Mutating a nanobody against a SnoaL-like protein

A tryptophan on a helix marked the binding site on the target, a SnoaL-like domain-containing protein from Actinomycetes. Around it lay aromatic strand residues, charged helical positions and the C-terminal tail. All structures and outcomes described here were computed, and none was tested by experiment.

Target sequence: MNDSDAIVATALDYFEGWYDADLARVDRALHPQLAKRHAARVSGHDPGVTTKERLLELVRGGGGAEDKTQDPIEVAVVDIHHDIAAAVVRSAQYREYLHLLRTADGRWEIVNAFWQFTDPDQALPE

Starting nanobody: QVQLQESGGGLVQAGGSLRLSCAASERLPDRWAIGWFRQAPGREREFLAQINLMFEIIYYAESVKDRTTISRDNAKNTVYLEMNNLNADDTGIYFCAAADRWGGLRAEKYDYWGQGTQVTVSS

Structure prediction before any mutation:
Amino acid sequence: MNDSDAIVATALDYFEGWYDADLARVDRALHPQLAKRHAARVSGHDPGVTTKERLLELVRGGGGAEDKTQDPIEVAVVDIHHDIAAAVVRSAQYREYLHLLRTADGRWEIVNAFWQFTDPDQALPE
Amino acid sequence: QVQLQESGGGLVQAGGSLRLSCAASERLPDRWAIGWFRQAPGREREFLAQINLMFEIIYYAESVKDRTTISRDNAKNTVYLEMNNLNADDTGIYFCAAADRWGGLRAEKYDYWGQGTQVTVSS
Repeated sequence: MNDSDAIVATALDYFEGWYDADLARVDRALHPQLAKRHAARVSGHDPGVTTKERLLELVRGGGGAEDKTQDPIEVAVVDIHHDIAAAVVRSAQYREYLHLLRTADGRWEIVNAFWQFTDPDQALPE
Repeated sequence: QVQLQESGGGLVQAGGSLRLSCAASERLPDRWAIGWFRQAPGREREFLAQINLMFEIIYYAESVKDRTTISRDNAKNTVYLEMNNLNADDTGIYFCAAADRWGGLRAEKYDYWGQGTQVTVSS
């Protein structure tokens, strides 16, 4: 499997695992020191960093499964430089910019995720 | 059934600050939102702030956004509201409320309510 395919596989483990409540897939996709941040859109208040531990807790509770649809998950690998990579993932609900790190065994793990909703206004219903 | 309890109200000097707590009787579902409202005598409840528990996305009413902070401590099932630079118009009963998922700006979107805590701003 070439590096681009391996990065796509990691991104899909993350997103499909989130929607399917598949803890093992999400766990293997994420670096232990994951830093996930939402774009601070509404108030200028930064809600902080979501850790791997917190994200796995949300997966265990089925947090993403409520939003699962038939819409495709699209992954674009932006750049690969030796042991680091950047990718964009798009789904019905989320747009995420990822930084990935190559592991010693040749897999890729997500170290940073920077995200917002695909429709940033969906969090402000009338 | 989830029960919400506000605390931290009382008498505050003008120009001062408040820090209110909303304690939940049990761990809140991740998909819920917690909002803060206040009600002056003879007025409708006014939205102040909301936090989505899953994503920690925060929304503030424009009238208070520059002096208000909402936060949470998941370990203690508690959501906090801090507001600075208080004036007499901030006097009222402060409520926390919970809604499935997104809540919103309108009180009728919230299914669970605390009893309220009185805040009185004196000169």

Residues were numbered sequentially along each chain, not by an antibody scheme. In the starting model, the binder's CDR2 placed M54 and F55 against that tryptophan, target W18, while CDR1 and CDR3 supplied salt bridges. Each round mutated the parent sequence, meaning the best design up to that point.

1. Predicted binding after Y59R+K109P remained comparable, and the parent sequence was kept. In CDR2, arginine lay against target L124 as tyrosine had, perhaps because its long aliphatic stem could stand in for the ring. In CDR3, proline lost the lysine's slight touch on target E126, but binder R106 settled against that residue. Binder I58 also parted from target H45.

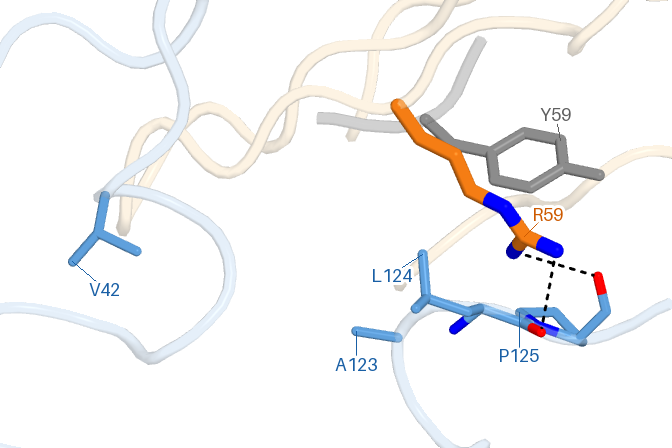
Y59R is shown with the old side chain in gray, the new one in orange, and target V42, A123, L124 and P125 in blue. In every panel, a dashed line is a polar contact in that particular model; the description keeps to bonds found in a majority of the models.

2. This round examined R31Q+F55D, which greatly diminished predicted binding. Binder R31 in CDR1 had formed a salt bridge with target E66, and binder F55 had rested against target W18 and W115. The variant could not be placed reliably. Removing an ion pair and putting a carboxylate among aromatic rings were both plausible costs.

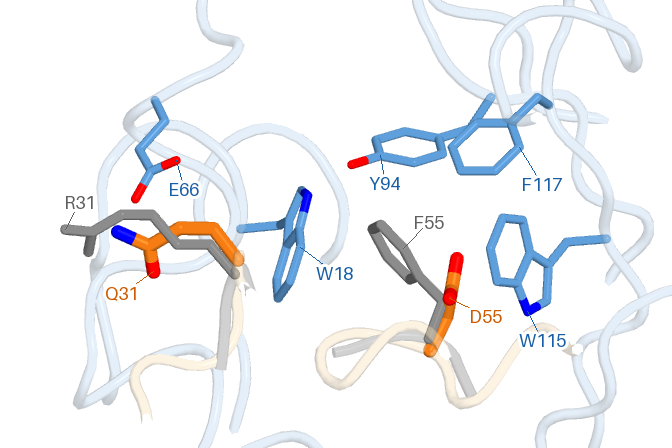
F55D and R31Q are overlaid on the parent's pose near target W18, E66, W115 and F117.

3. Relative to the parent sequence, I57E+G104S seemed to disfavor complex formation in the model. Binder I57 in CDR2 had covered target H38 and F117 on the strands, whereas G104 in CDR3 had only grazed target P125. No dependable binding mode emerged. The charged glutamate was the likelier culprit, since it replaced a nonpolar contact with rings.

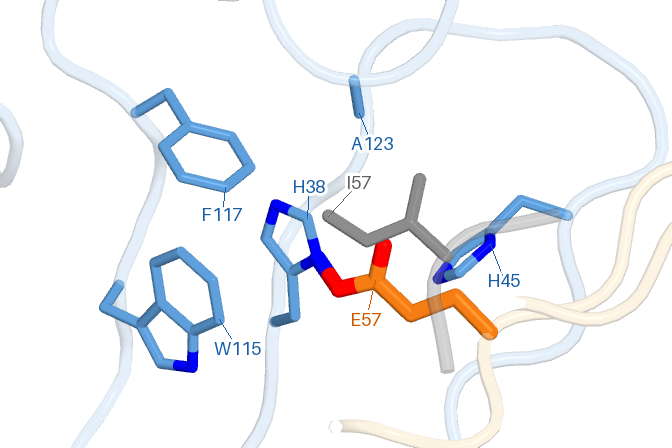
I57E is shown with target H38, H45, W115 and F117.

4. The predicted effect of I57P+R101K on binding was detrimental, and the arrangement of the complex became uncertain. Proline may have bent CDR2 or fallen short of target H38 and F117, which isoleucine had reached. In CDR3, lysine kept the charge that R101 had paired with target E66, but lacked arginine's broad hydrogen-bonding group.

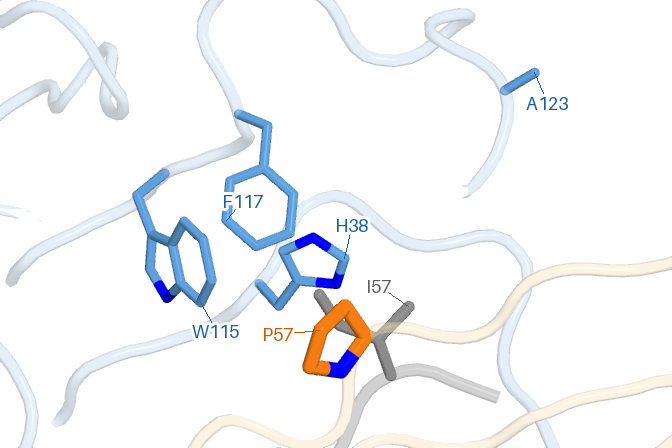
I57P is shown with target H38, W115, F117 and A123.

5. The R31L+I57Q+R106L variant was predicted to bind far less strongly than the parent sequence. It gave no trustworthy pose, leaving only the old contacts as a guide. Leucine could not reproduce the salt bridge from binder R31 to target E66, and glutamine brought polarity toward target H38 and F117. Binder R106 had merely brushed target E126 and probably mattered less.

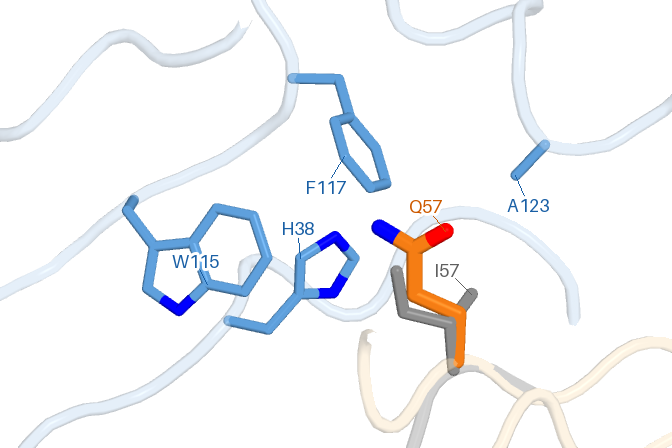
I57Q is overlaid on the parent's pose beside target H38, W115 and F117.

6. Predicted binding after E56D+G104S+R106K improved, and this variant became the parent sequence. Binder positions 56 and 106 gave up faint contacts with target P47 and E126, respectively, while the new serine skimmed target P125 and E126. Elsewhere, binder R31 gained a hydrogen bond to the backbone of target G63. That bond may have helped, but the mutated residues' own contacts did not explain the gain.

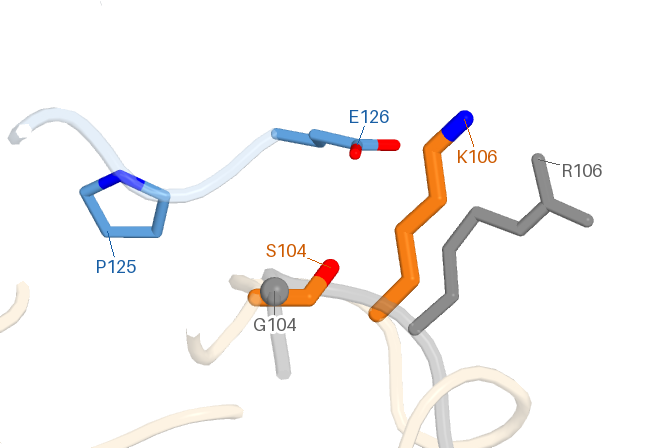
G104S and R106K are shown with target P125 and E126.

7. Next came R31K+L53N, which sharply diminished modelled binding. In the parent, binder R31 had bridged to target E66 and D67 and bonded to the backbone of target G63. Binder L53 in CDR2 had made a backbone hydrogen bond to target R54. No reliable structure resulted. Positive charge alone may have been insufficient at position 31, although the polar asparagine could equally have unsettled CDR2.

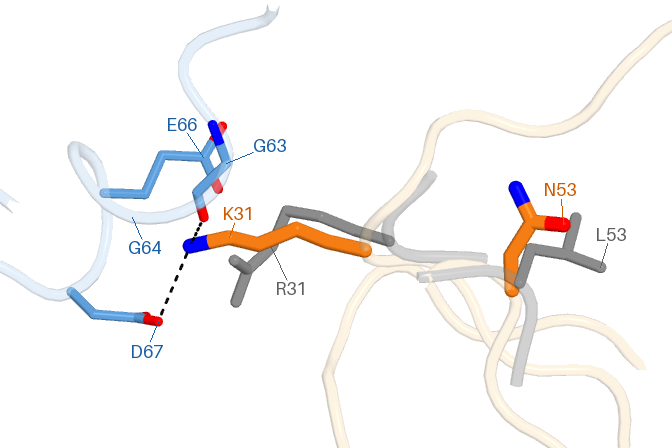
R31K and L53N are shown with target G63, G64, E66 and D67.

8. Compared with the parent sequence, R31Y+F55Y+Y59W was predicted to strongly disfavor complex formation. The variant's placement was unresolved. Tyrosine at binder position 31 could not form the former salt bridges, and at 55 it added a hydroxyl where phenylalanine had met target W18, W115 and F117. Tryptophan added bulk where binder Y59 had lain on target L124 and P125. Any of these could have contributed.

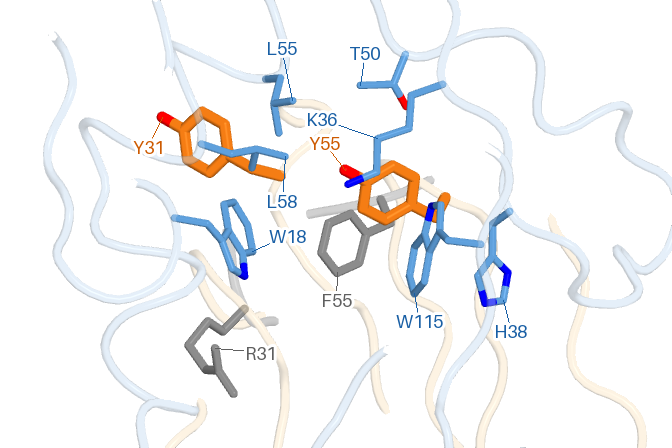
F55Y and R31Y are shown with target residues including W18, K36, H38 and W115.

9. The computed effect of W102F+S104I on binding was unfavorable. In CDR3, phenylalanine still met target F117 but lost the tryptophan's hydrogen bond to the backbone of target Q122, suggesting that the indole NH was useful. Isoleucine only grazed target P125, much as serine had, and binder Y59 lost its packing against that proline.

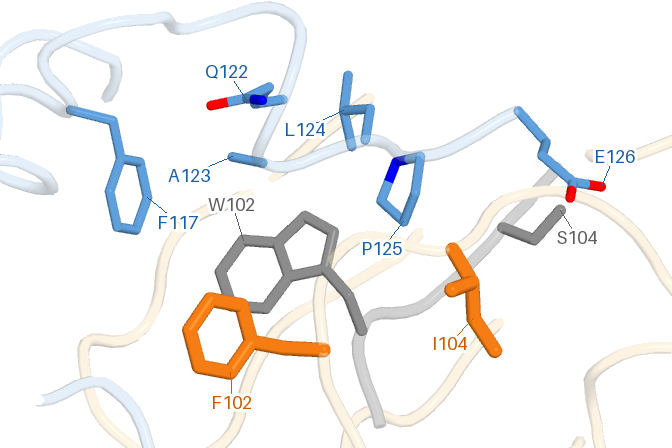
W102F and S104I are shown with target F117, Q122, P125 and E126.

10. The I58P+L105Y variant appeared in the model to bind more strongly than the parent sequence, and replaced it. In CDR2, position 58 traded a light touch on target V42 for light touches on target A40 and R41. In CDR3, tyrosine lay against target E126, whereas leucine had met target P125. The pose shifted: binder M54 gained a backbone hydrogen bond to target R54, binder I57 reached target W115, and framework S71 met target D46, although binder Y59 left target P125. The benefit may have come from this overall repositioning.

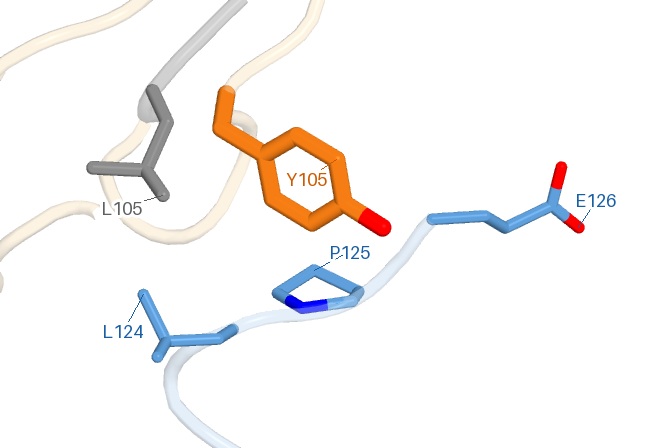
L105Y is shown with target L124, P125 and E126.

11. Predicted binding after D30Y+I57H deteriorated severely. Binder D30 in CDR1 had paired with target R54 and leaned on target L58, while binder I57 had fitted against target H38, W115 and F117. Without a credible pose, the lost salt bridge and the more polar, differently shaped histidine both remained possible causes.

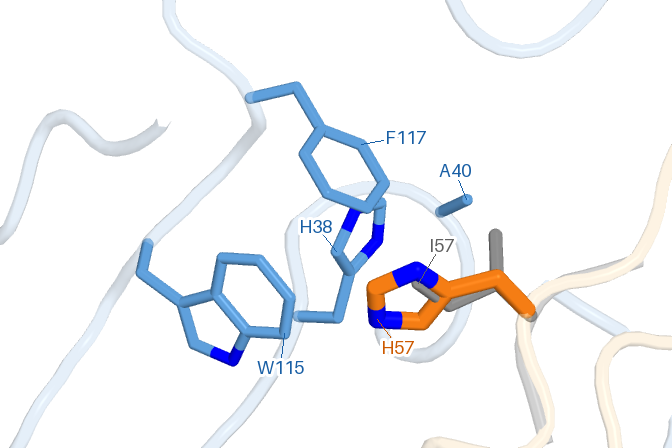
I57H is overlaid on the parent's pose among target H38, A40, W115 and F117.

12. This round tested L53Y+Y105Q+K106R, which diminished predicted binding. Binder position 53 kept its backbone hydrogen bond to target R54, but neighboring M54 lost its own. In CDR3, glutamine hardly reached target E126, where tyrosine had packed, and arginine dropped the salt bridge that K106 now made to E126 in the parent. A looser hold on the tail was a plausible explanation.

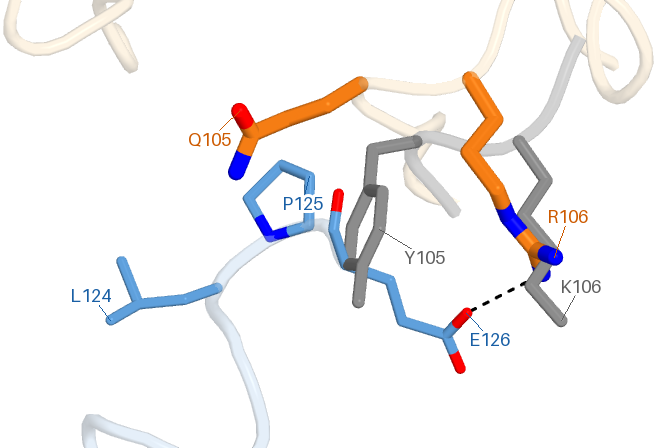
Y105Q and K106R are shown with target L124, P125 and E126.

13. Relative to the parent sequence, L53F+G103R+Y105L seemed to disfavor the modelled complex. Replacing a CDR3 glycine that had skimmed the tail, arginine bridged to target D67 and rested on target P125, while position 105 moved from target E126 to L124. Binder F53 retained the backbone bond to target R54, but binder M54 again lost its bond, and binder F55 exchanged target L58 for F117. The new salt bridge apparently did not offset the other changes.

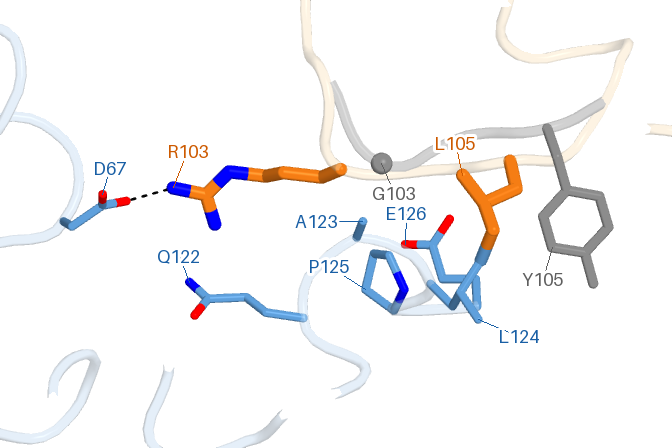
G103R and Y105L are shown with target D67, L124, P125 and E126.

14. The predicted effect of N52Q+G103R on binding was neutral, so the parent sequence stayed. In CDR2, glutamine brushed target F117, A123 and L124, where asparagine had made no lasting contact. This time arginine only grazed the tail, as glycine had, and formed no salt bridge. Binder F55 gained contact with target K36 while binder W102 lost target A123, perhaps an even trade.

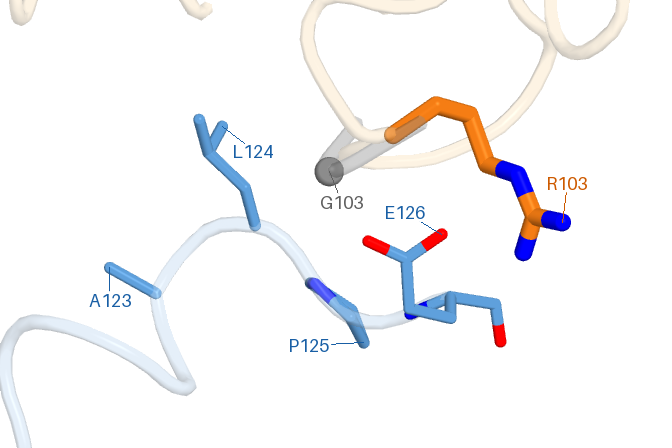
G103R is shown with target A123, L124, P125 and E126.

15. The A33T+N52L variant was predicted to bind more strongly than the parent sequence and was carried forward. Unlike asparagine, leucine settled against target F117, a nonpolar partner for an aromatic ring. Position 33 in CDR1 made no lasting target contact before or after, though an indirect contribution remained possible. Binder F47 and Q50 gained contact with target L124, and Q50 also bonded to the backbone of target A123. The improvement came even though binder L53 and M54 lost their backbone bonds to target R54.

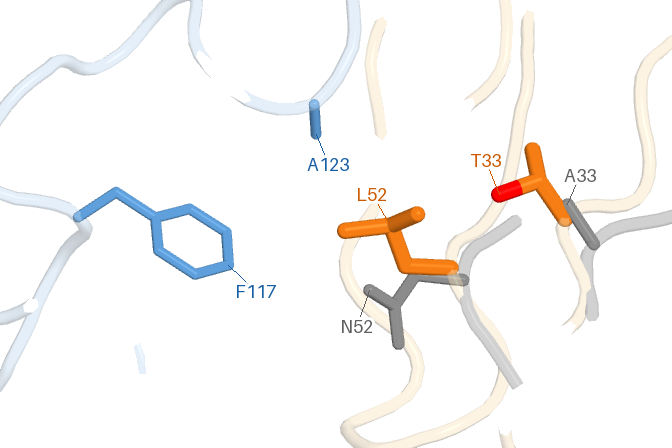
N52L and A33T are shown with target F117 and A123.

The best design overall carried A33T+N52L+E56D+I58P+G104S+L105Y+R106K and was predicted to bind far better than the starting nanobody, with a confidently modelled interface.

Final nanobody: QVQLQESGGGLVQAGGSLRLSCAASERLPDRWTIGWFRQAPGREREFLAQILLMFDIPYYAESVKDRTTISRDNAKNTVYLEMNNLNADDTGIYFCAAADRWGSYKAEKYDYWGQGTQVTVSS

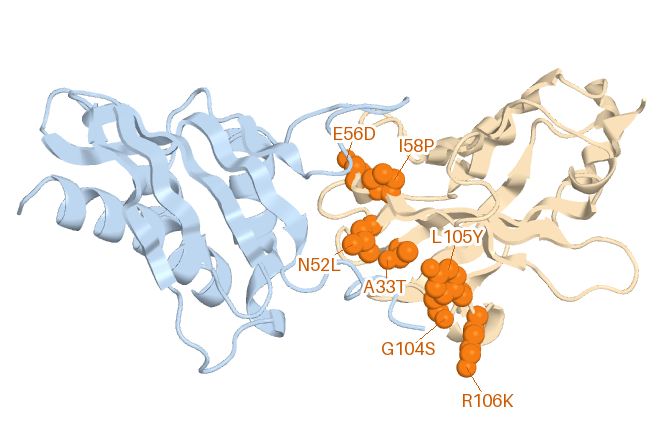
The final complex is shown with the target in pale blue, the binder in pale orange, and side chains that differ from the start as orange spheres.

The predictions favored a binder with a hydrophobic CDR2, with L52, M54, F55 and I57 covering target W18, H38, W115 and F117. Complementary charges flanked this patch: binder D30 faced target R54, and binder R31 and R101 faced the acidic target pair E66 and D67. Along the target's tail, the models favored aromatic side chains at binder positions 102 and 105, while position 59 appeared to tolerate arginine.

The predictions disfavored every variant that replaced binder D30, R31, L53, F55, I57 or W102, even conservatively. Because mutations always came in groups, none of these positions was shown to be essential on its own. The favored course was to preserve those residues, keep new charged or polar groups off the aromatic patch, and add packing around its edges.